# Designing a minibinder against a Knr4/Smi1-like protein

The target, a bacterial Knr4/Smi1-like domain-containing protein, presents a chemically mixed site. Aspartates lie beside tyrosines and glycines in its loops, and a neighbouring helix carries both aromatic and acidic side chains. A binder has to cover the rings while compensating any polar groups it takes out of water.

Target sequence: METIPANSELNWEFVEPLNEKALSGLEERLKIGFSDAFKDFVKRSNYGFSQWRSFVVGNKSYTFKHVLNFNLEGLFIDFMQSLKEWLEPEEIIFANDGYGGYYLLNTATDVVLFLDTDDGSKHALLHLKMFLKKLESRG

Starting minibinder, 85 residues: MVEAVERGMSYRNYRALRREMRRRGARSAADKTRVIREFFAANPELASPEVRAALIRIFSDPDSRDFDQLVVLFLRERARRRAAA

The predicted pose of the binder on its target:
């Protein structure tokens, strides 16, 4: 009898398959480079709903709701422009927590950050590979 | 409905509602409805029934497009108030 693995993969809902050139178009438009780890993540989870996945970093709990739709280049860039006061040039927004928090990626360092629009605070969470392990493994 | 919420609710109260949603871990429409109703029970003058219904829809939408737009509108309102002070 097969037992359920202790670290089940996250089941993304409502995923919209990523258009072939969506990421390269954004890289060119924004003059940034996405790591292979981030490209692979977006390919499997674009526009995906995490079913309110929760996880812990340090002593604080975080909730993940939705990956942004990378197929919608214009809307994606317009949203980042709306929040540019809180972004460094190499940073992008890639997801939200459904409560006014946003997950950012520093594309130069592959560090994931959390922006809390309650007070405008921003702080590093984890390098992308570790962040994705926390997010997509059973928490 | 996003602009109606922004006109009918202060940034401070909107932010407090978001914090309460996060604190309670409100996810389902039923949970969010309960949180919104409890939040405004102590201060019923802070939002009309129309604004409360709009908040329920905005907070419950898996797409989050209206939620993100509301965030932007309130941040711009905050910036306008700071510039005027």

All structures and binding outcomes here are computed predictions, with no experimental measurement behind them. Each step makes substitutions in the parent sequence, meaning the best design up to that point. Residues belong to the binder unless marked as the target's.

## Around the target's Y99 loop

Step 1 makes M21L+V71L, and predicted affinity is essentially unchanged. In helix 2, leucine rests against target Y99 as methionine does. In helix 5, L71 keeps target Y102 and trades target T117 for F79. Both substitutions preserve hydrophobic character, although R18 and R22 lose their salt bridges to target D118. Neither is retained.

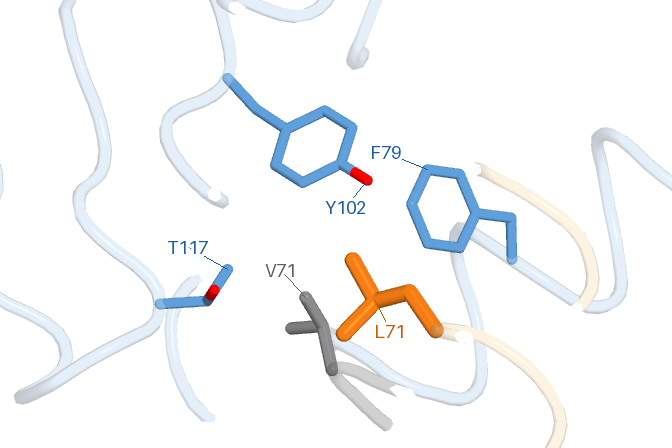
V71L beside target F79, Y102 and T117, with the old side chain gray, the new one orange and target residues blue. In every panel, a dashed line is a polar contact in that particular model; the text counts only contacts that most of the models share.

In step 2, R22K lowers predicted affinity. The arginine, in helix 2, bridges target D97 and D118 while lying against target Y99. Lysine keeps the charge but may span several partners less readily. The variant has no reliable pose in which to check this.

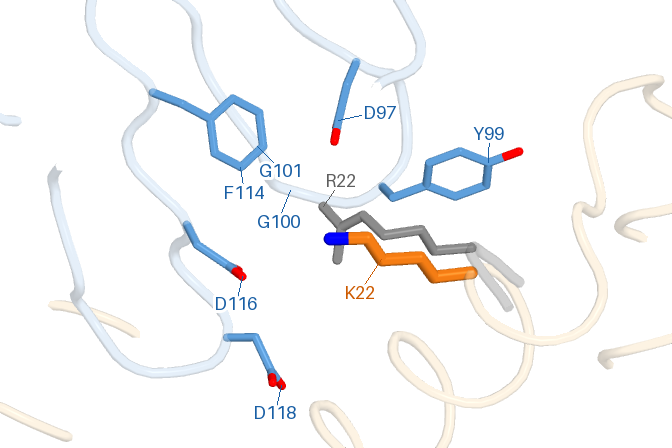
R22K among target D97, Y99, D116 and D118.

Step 3, A26G, leaves predicted affinity about level. This loop residue hydrogen-bonds to target Y99 through its backbone, which glycine can also do, so the methyl group seems dispensable. The parent sequence keeps alanine.

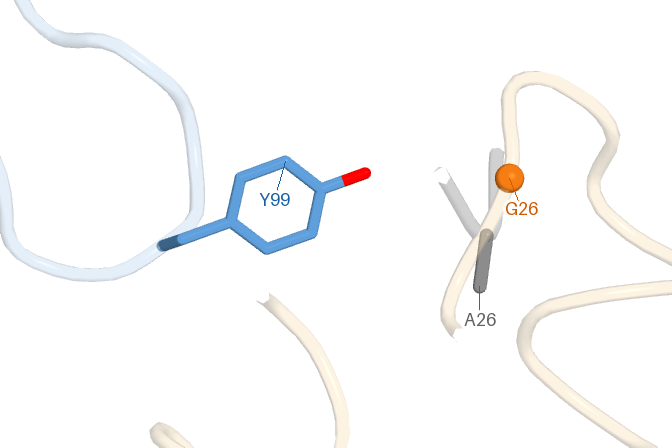
A26G next to target Y99.

With R18D in step 4, predicted affinity falls sharply. From helix 2, R18 covers target Y99 and G100, hydrogen-bonds to target T117 and pairs with target D118. The variant cannot be placed with confidence, but a short carboxylate would plausibly give up that packing and repel the target's aspartate.

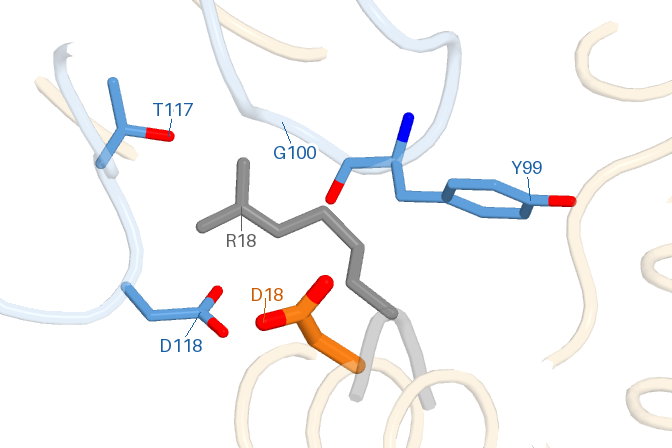
R18D laid onto the earlier design's pose, with target Y99, G100, T117 and D118.

## Helices 2 and 5 against the aromatic residues

Step 5 introduces L75R, which is expected to reduce affinity greatly. The helix 5 leucine sits against target W86 and T117. No dependable pose emerges for arginine; the likely difficulty is fitting a long, charged side chain into a largely nonpolar contact.

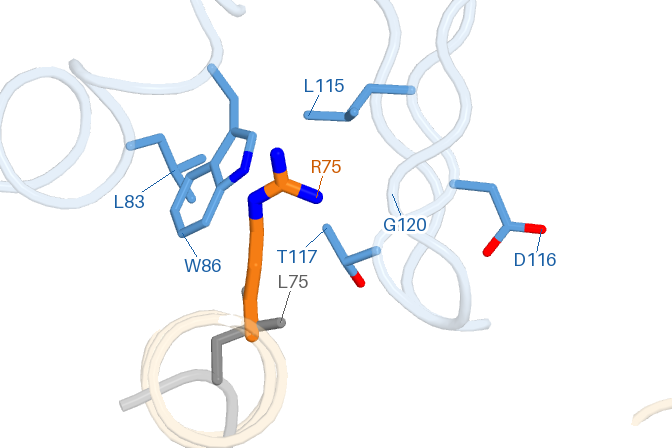
L75R near target L83, W86 and T117.

Predicted affinity is much lower after M21W in step 6. Methionine lies against target Y99, as leucine does in step 1. A rigid indole may be too bulky here, though the modelled complex is too uncertain to show it.

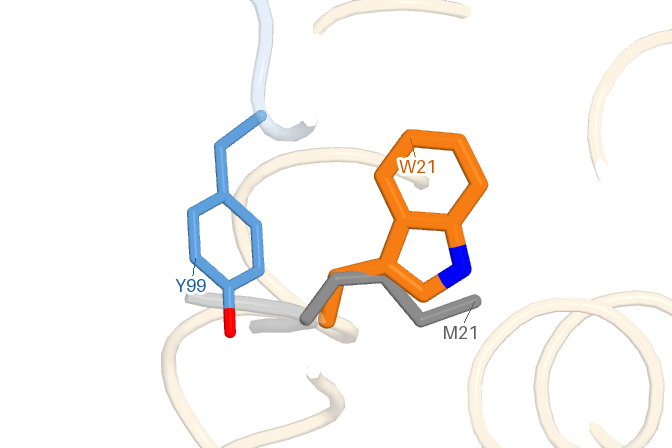
M21W beside target Y99.

Step 7 combines V71D+R81E, both in helix 5, and predicted affinity rises markedly. Where valine touches target Y102 and T117, D71 meets target F79 and hydrogen-bonds to target Y102, whose hydroxyl suits a carboxylate. R15 also gains a salt bridge to target D118, and S64 moves its hydrogen bond from target N96 to K65. Position 81 has no persistent target contact before or after. That makes D71 the easier change to rationalize, but neither is tested alone. Both enter the parent sequence.

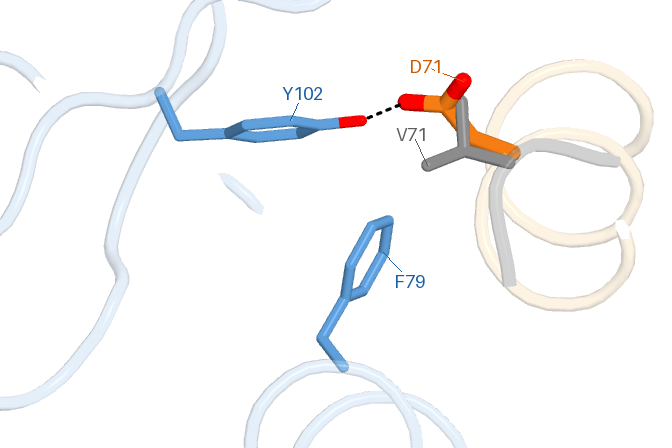
V71D with target F79 and Y102, the old binder laid onto the new pose.

## The acidic patch and the surroundings of target Y99

In step 8, R22H brings a steep fall in predicted affinity. The arginine now pairs with target D97, D116 and D118 and hydrogen-bonds to the backbone of target Y99. Histidine contacts target T63 and Y99 but forms no salt bridge, probably because it is shorter and mostly neutral.

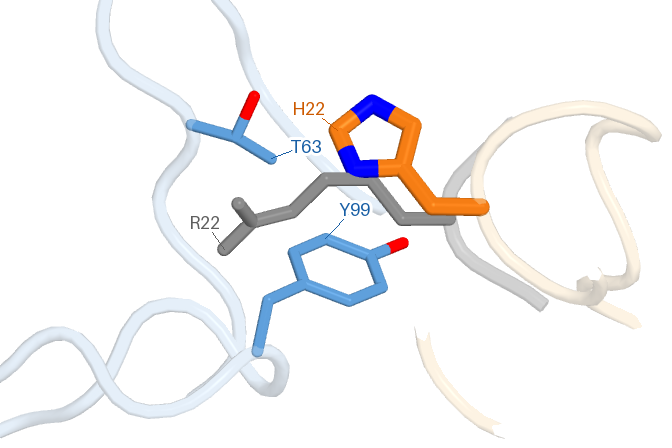
R22H with target T63 and Y99, the old binder laid onto the new pose.

Step 9 repeats R22K on the current parent sequence, and predicted affinity hardly moves. Lysine stays against target Y99 and keeps the salt bridge to target D116. Set beside step 2, this suggests that the cost of a substitution depends on the rest of the interface. Arginine stays.

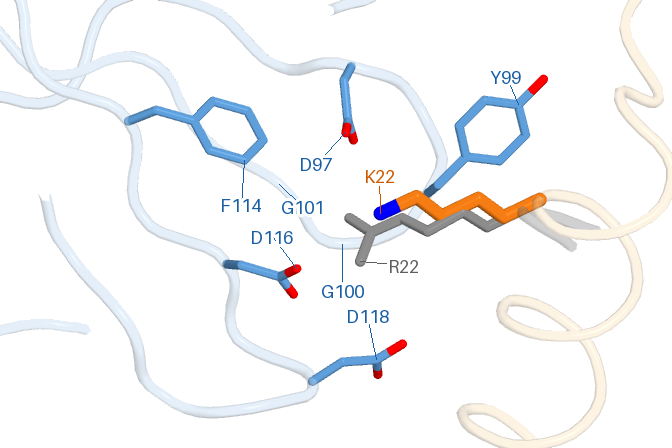
R22K beside target D97, Y99, D116 and D118.

K32N, in step 10, is expected to enhance affinity. The helix 3 lysine leans on target W52, whereas asparagine hydrogen-bonds to target Y99. A short amide making a directed bond may be worth more than a flexible chain against a ring. P62 also picks up target F49, and N32 is carried forward.

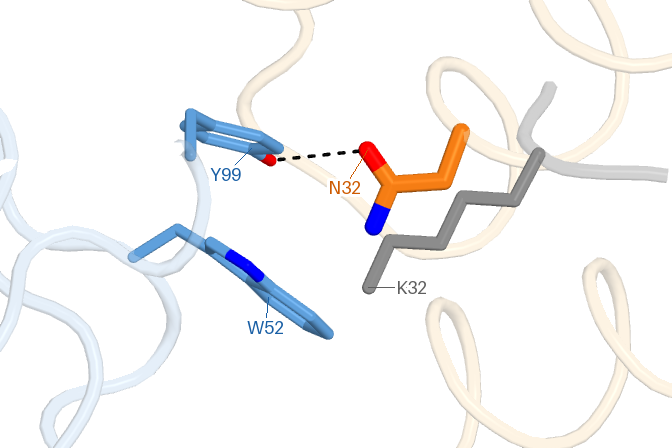
K32N with target W52 and Y99.

Step 11 makes R22N+S64W, with little net effect on predicted affinity. N22 still touches target Y99 but loses the salt bridges. In the loop before helix 5, W64 gives up serine's hydrogen bonds to target K65 and H66 and spreads across target Y47, F49, K65 and H66. Added packing may offset lost charge pairing, but the two effects cannot be separated. The parent sequence stands.

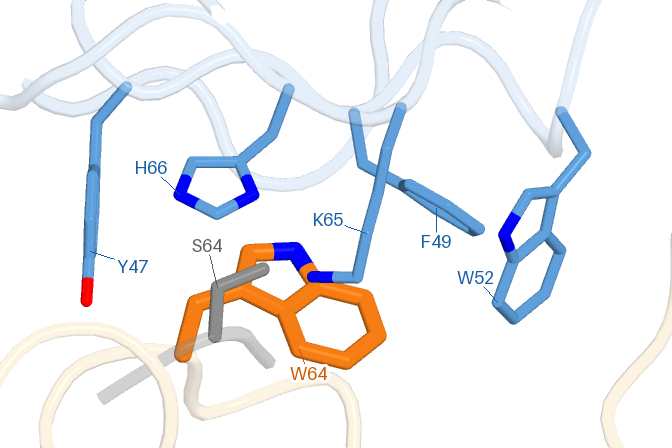
S64W among target Y47, F49, W52, K65 and H66.

Step 12 tests M21L alone, and predicted affinity holds steady. Either side chain lies on target Y99, so a medium-sized hydrophobic residue appears sufficient. R19 loses its salt bridge to target D118 at no evident cost. Methionine remains.

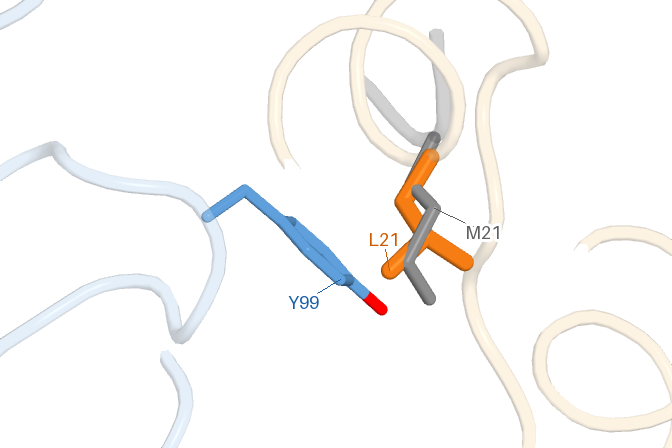
M21L next to target Y99.

Predicted affinity is higher with R18W in step 13. In this parent sequence, R18 touches only target Y99 and makes no salt bridge. Tryptophan extends over target Y99, G100 and D118, and its flat ring probably suits the backbone that glycine leaves exposed. W18 joins the parent sequence.

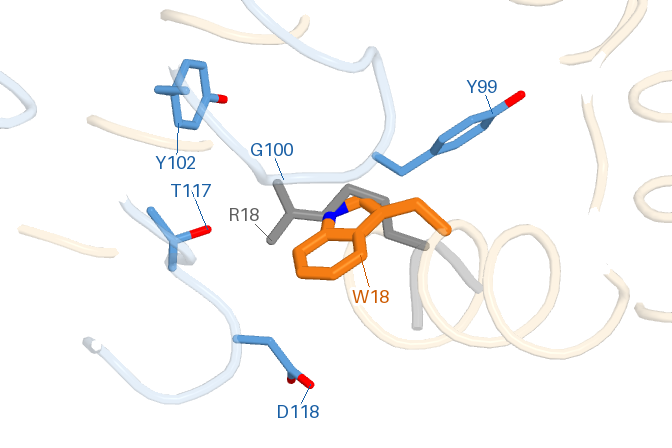
R18W with target Y99, G100, Y102, T117 and D118.

## Polar contacts along the helices and loop

Step 14 makes D68L, and predicted affinity drops a long way. In helix 5, D68 hydrogen-bonds to target H66 and touches target F79. Leucine contacts the target's Y47, L75 and F79 but cannot make that bond, and the extra nonpolar contact apparently fails to compensate.

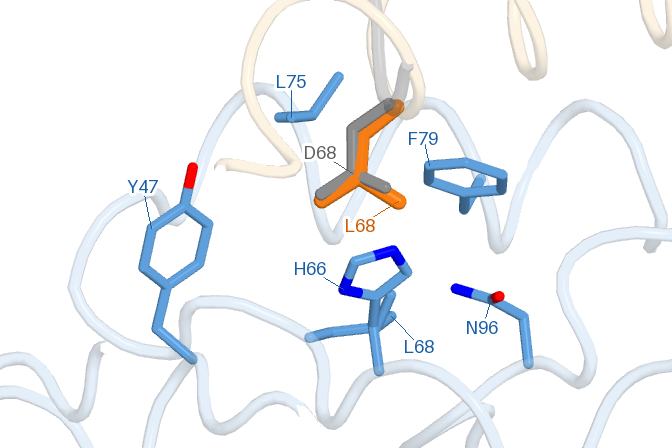
D68L among target Y47, H66, L75 and F79.

R22D, in step 15, is expected to reduce affinity strongly. Contact with target Y99 survives, but the hydrogen bond to its backbone and the salt bridges to target D97 and D116 disappear. Another carboxylate beside this acidic cluster probably adds repulsion as well.

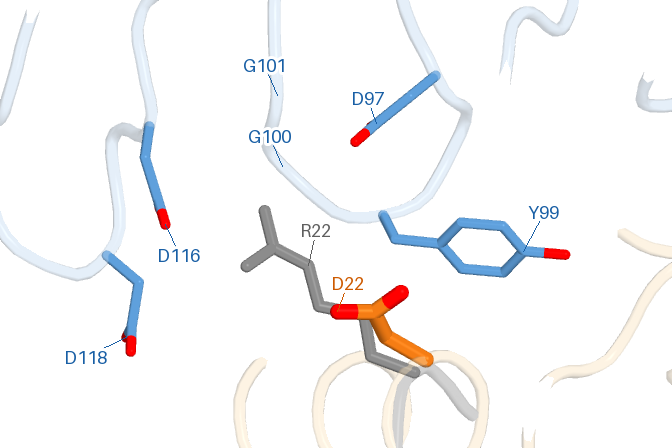
R22D near target D97, Y99, D116 and D118.

Step 16 pairs D63V+R76S, and predicted affinity falls. In the loop, V63 keeps target F14 but loses the hydrogen bond to target Y47. In helix 5, serine gives up arginine's salt bridge to target D78 and only grazes target S82. Either loss, or both, could be responsible.

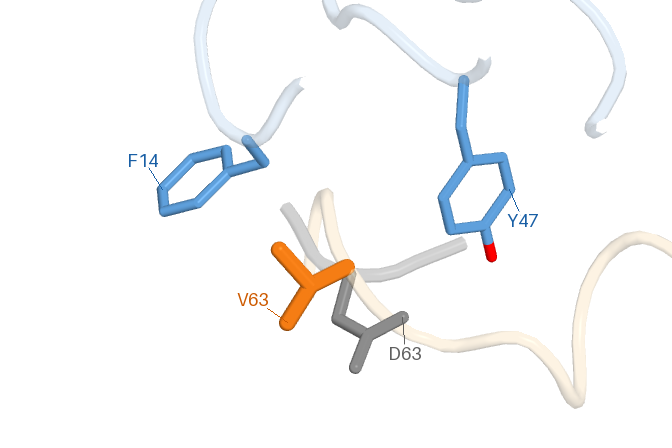
D63V beside target F14 and Y47.

With D63S+F67R in step 17, predicted affinity is lower. S63 stays against target F14 and bonds to target Y47 through the backbone. In helix 5, R67 gains a hydrogen bond to the backbone of target G98 but loses phenylalanine's contact with target K65, whose like charge may be unfavorable. W18 also loses target D118. The decline cannot be assigned to either substitution alone.

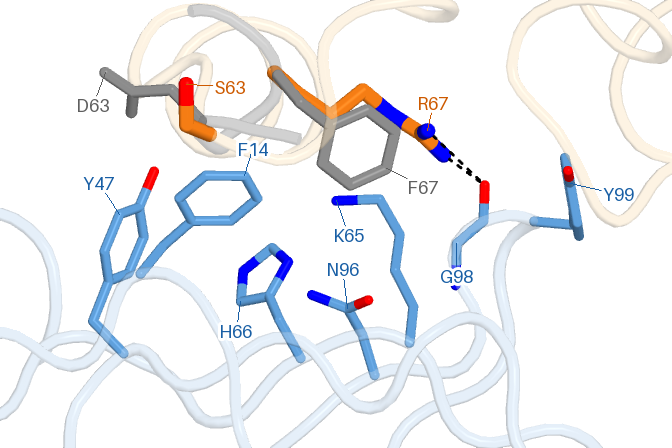
D63S+F67R with target F14, Y47, K65 and G98.

## The interface as a whole

The best design is the parent sequence from step 13, carrying R18W+K32N+V71D+R81E. Its predicted affinity is far higher than that of the start, and its interface is modelled with confidence.

Final sequence: MVEAVERGMSYRNYRALWREMRRRGARSAADNTRVIREFFAANPELASPEVRAALIRIFSDPDSRDFDQLDVLFLRERARERAAA

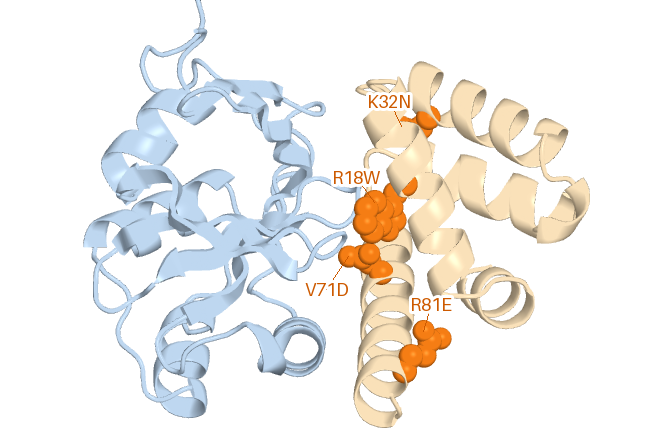
The final complex, with the target pale blue, the binder pale orange and side chains that differ from the start as orange spheres.

The predictions favor a binder that surrounds target Y99, with a broad aromatic ring at 18, methionine or leucine at 21, a backbone hydrogen bond from 26 and a short amide at 32. They favor positive charge facing target D97, D116 and D118, supplied by R15, R19 and R22. Arginine is the most dependable choice at 22: lysine matches it in only one background, and asparagine is tested only alongside S64W.

Along helix 5, the favored pattern mixes polar and nonpolar side chains. D68 bonds to target H66, D71 (introduced together with E81) bonds to target Y102, and L75 rests among target F79, L83 and Y102. D63, F67 and R76 appear worth keeping, though that evidence comes from paired substitutions. The predictions disfavor aspartate at 18 or 22, histidine at 22, tryptophan at 21, leucine at 68 and arginine at 75.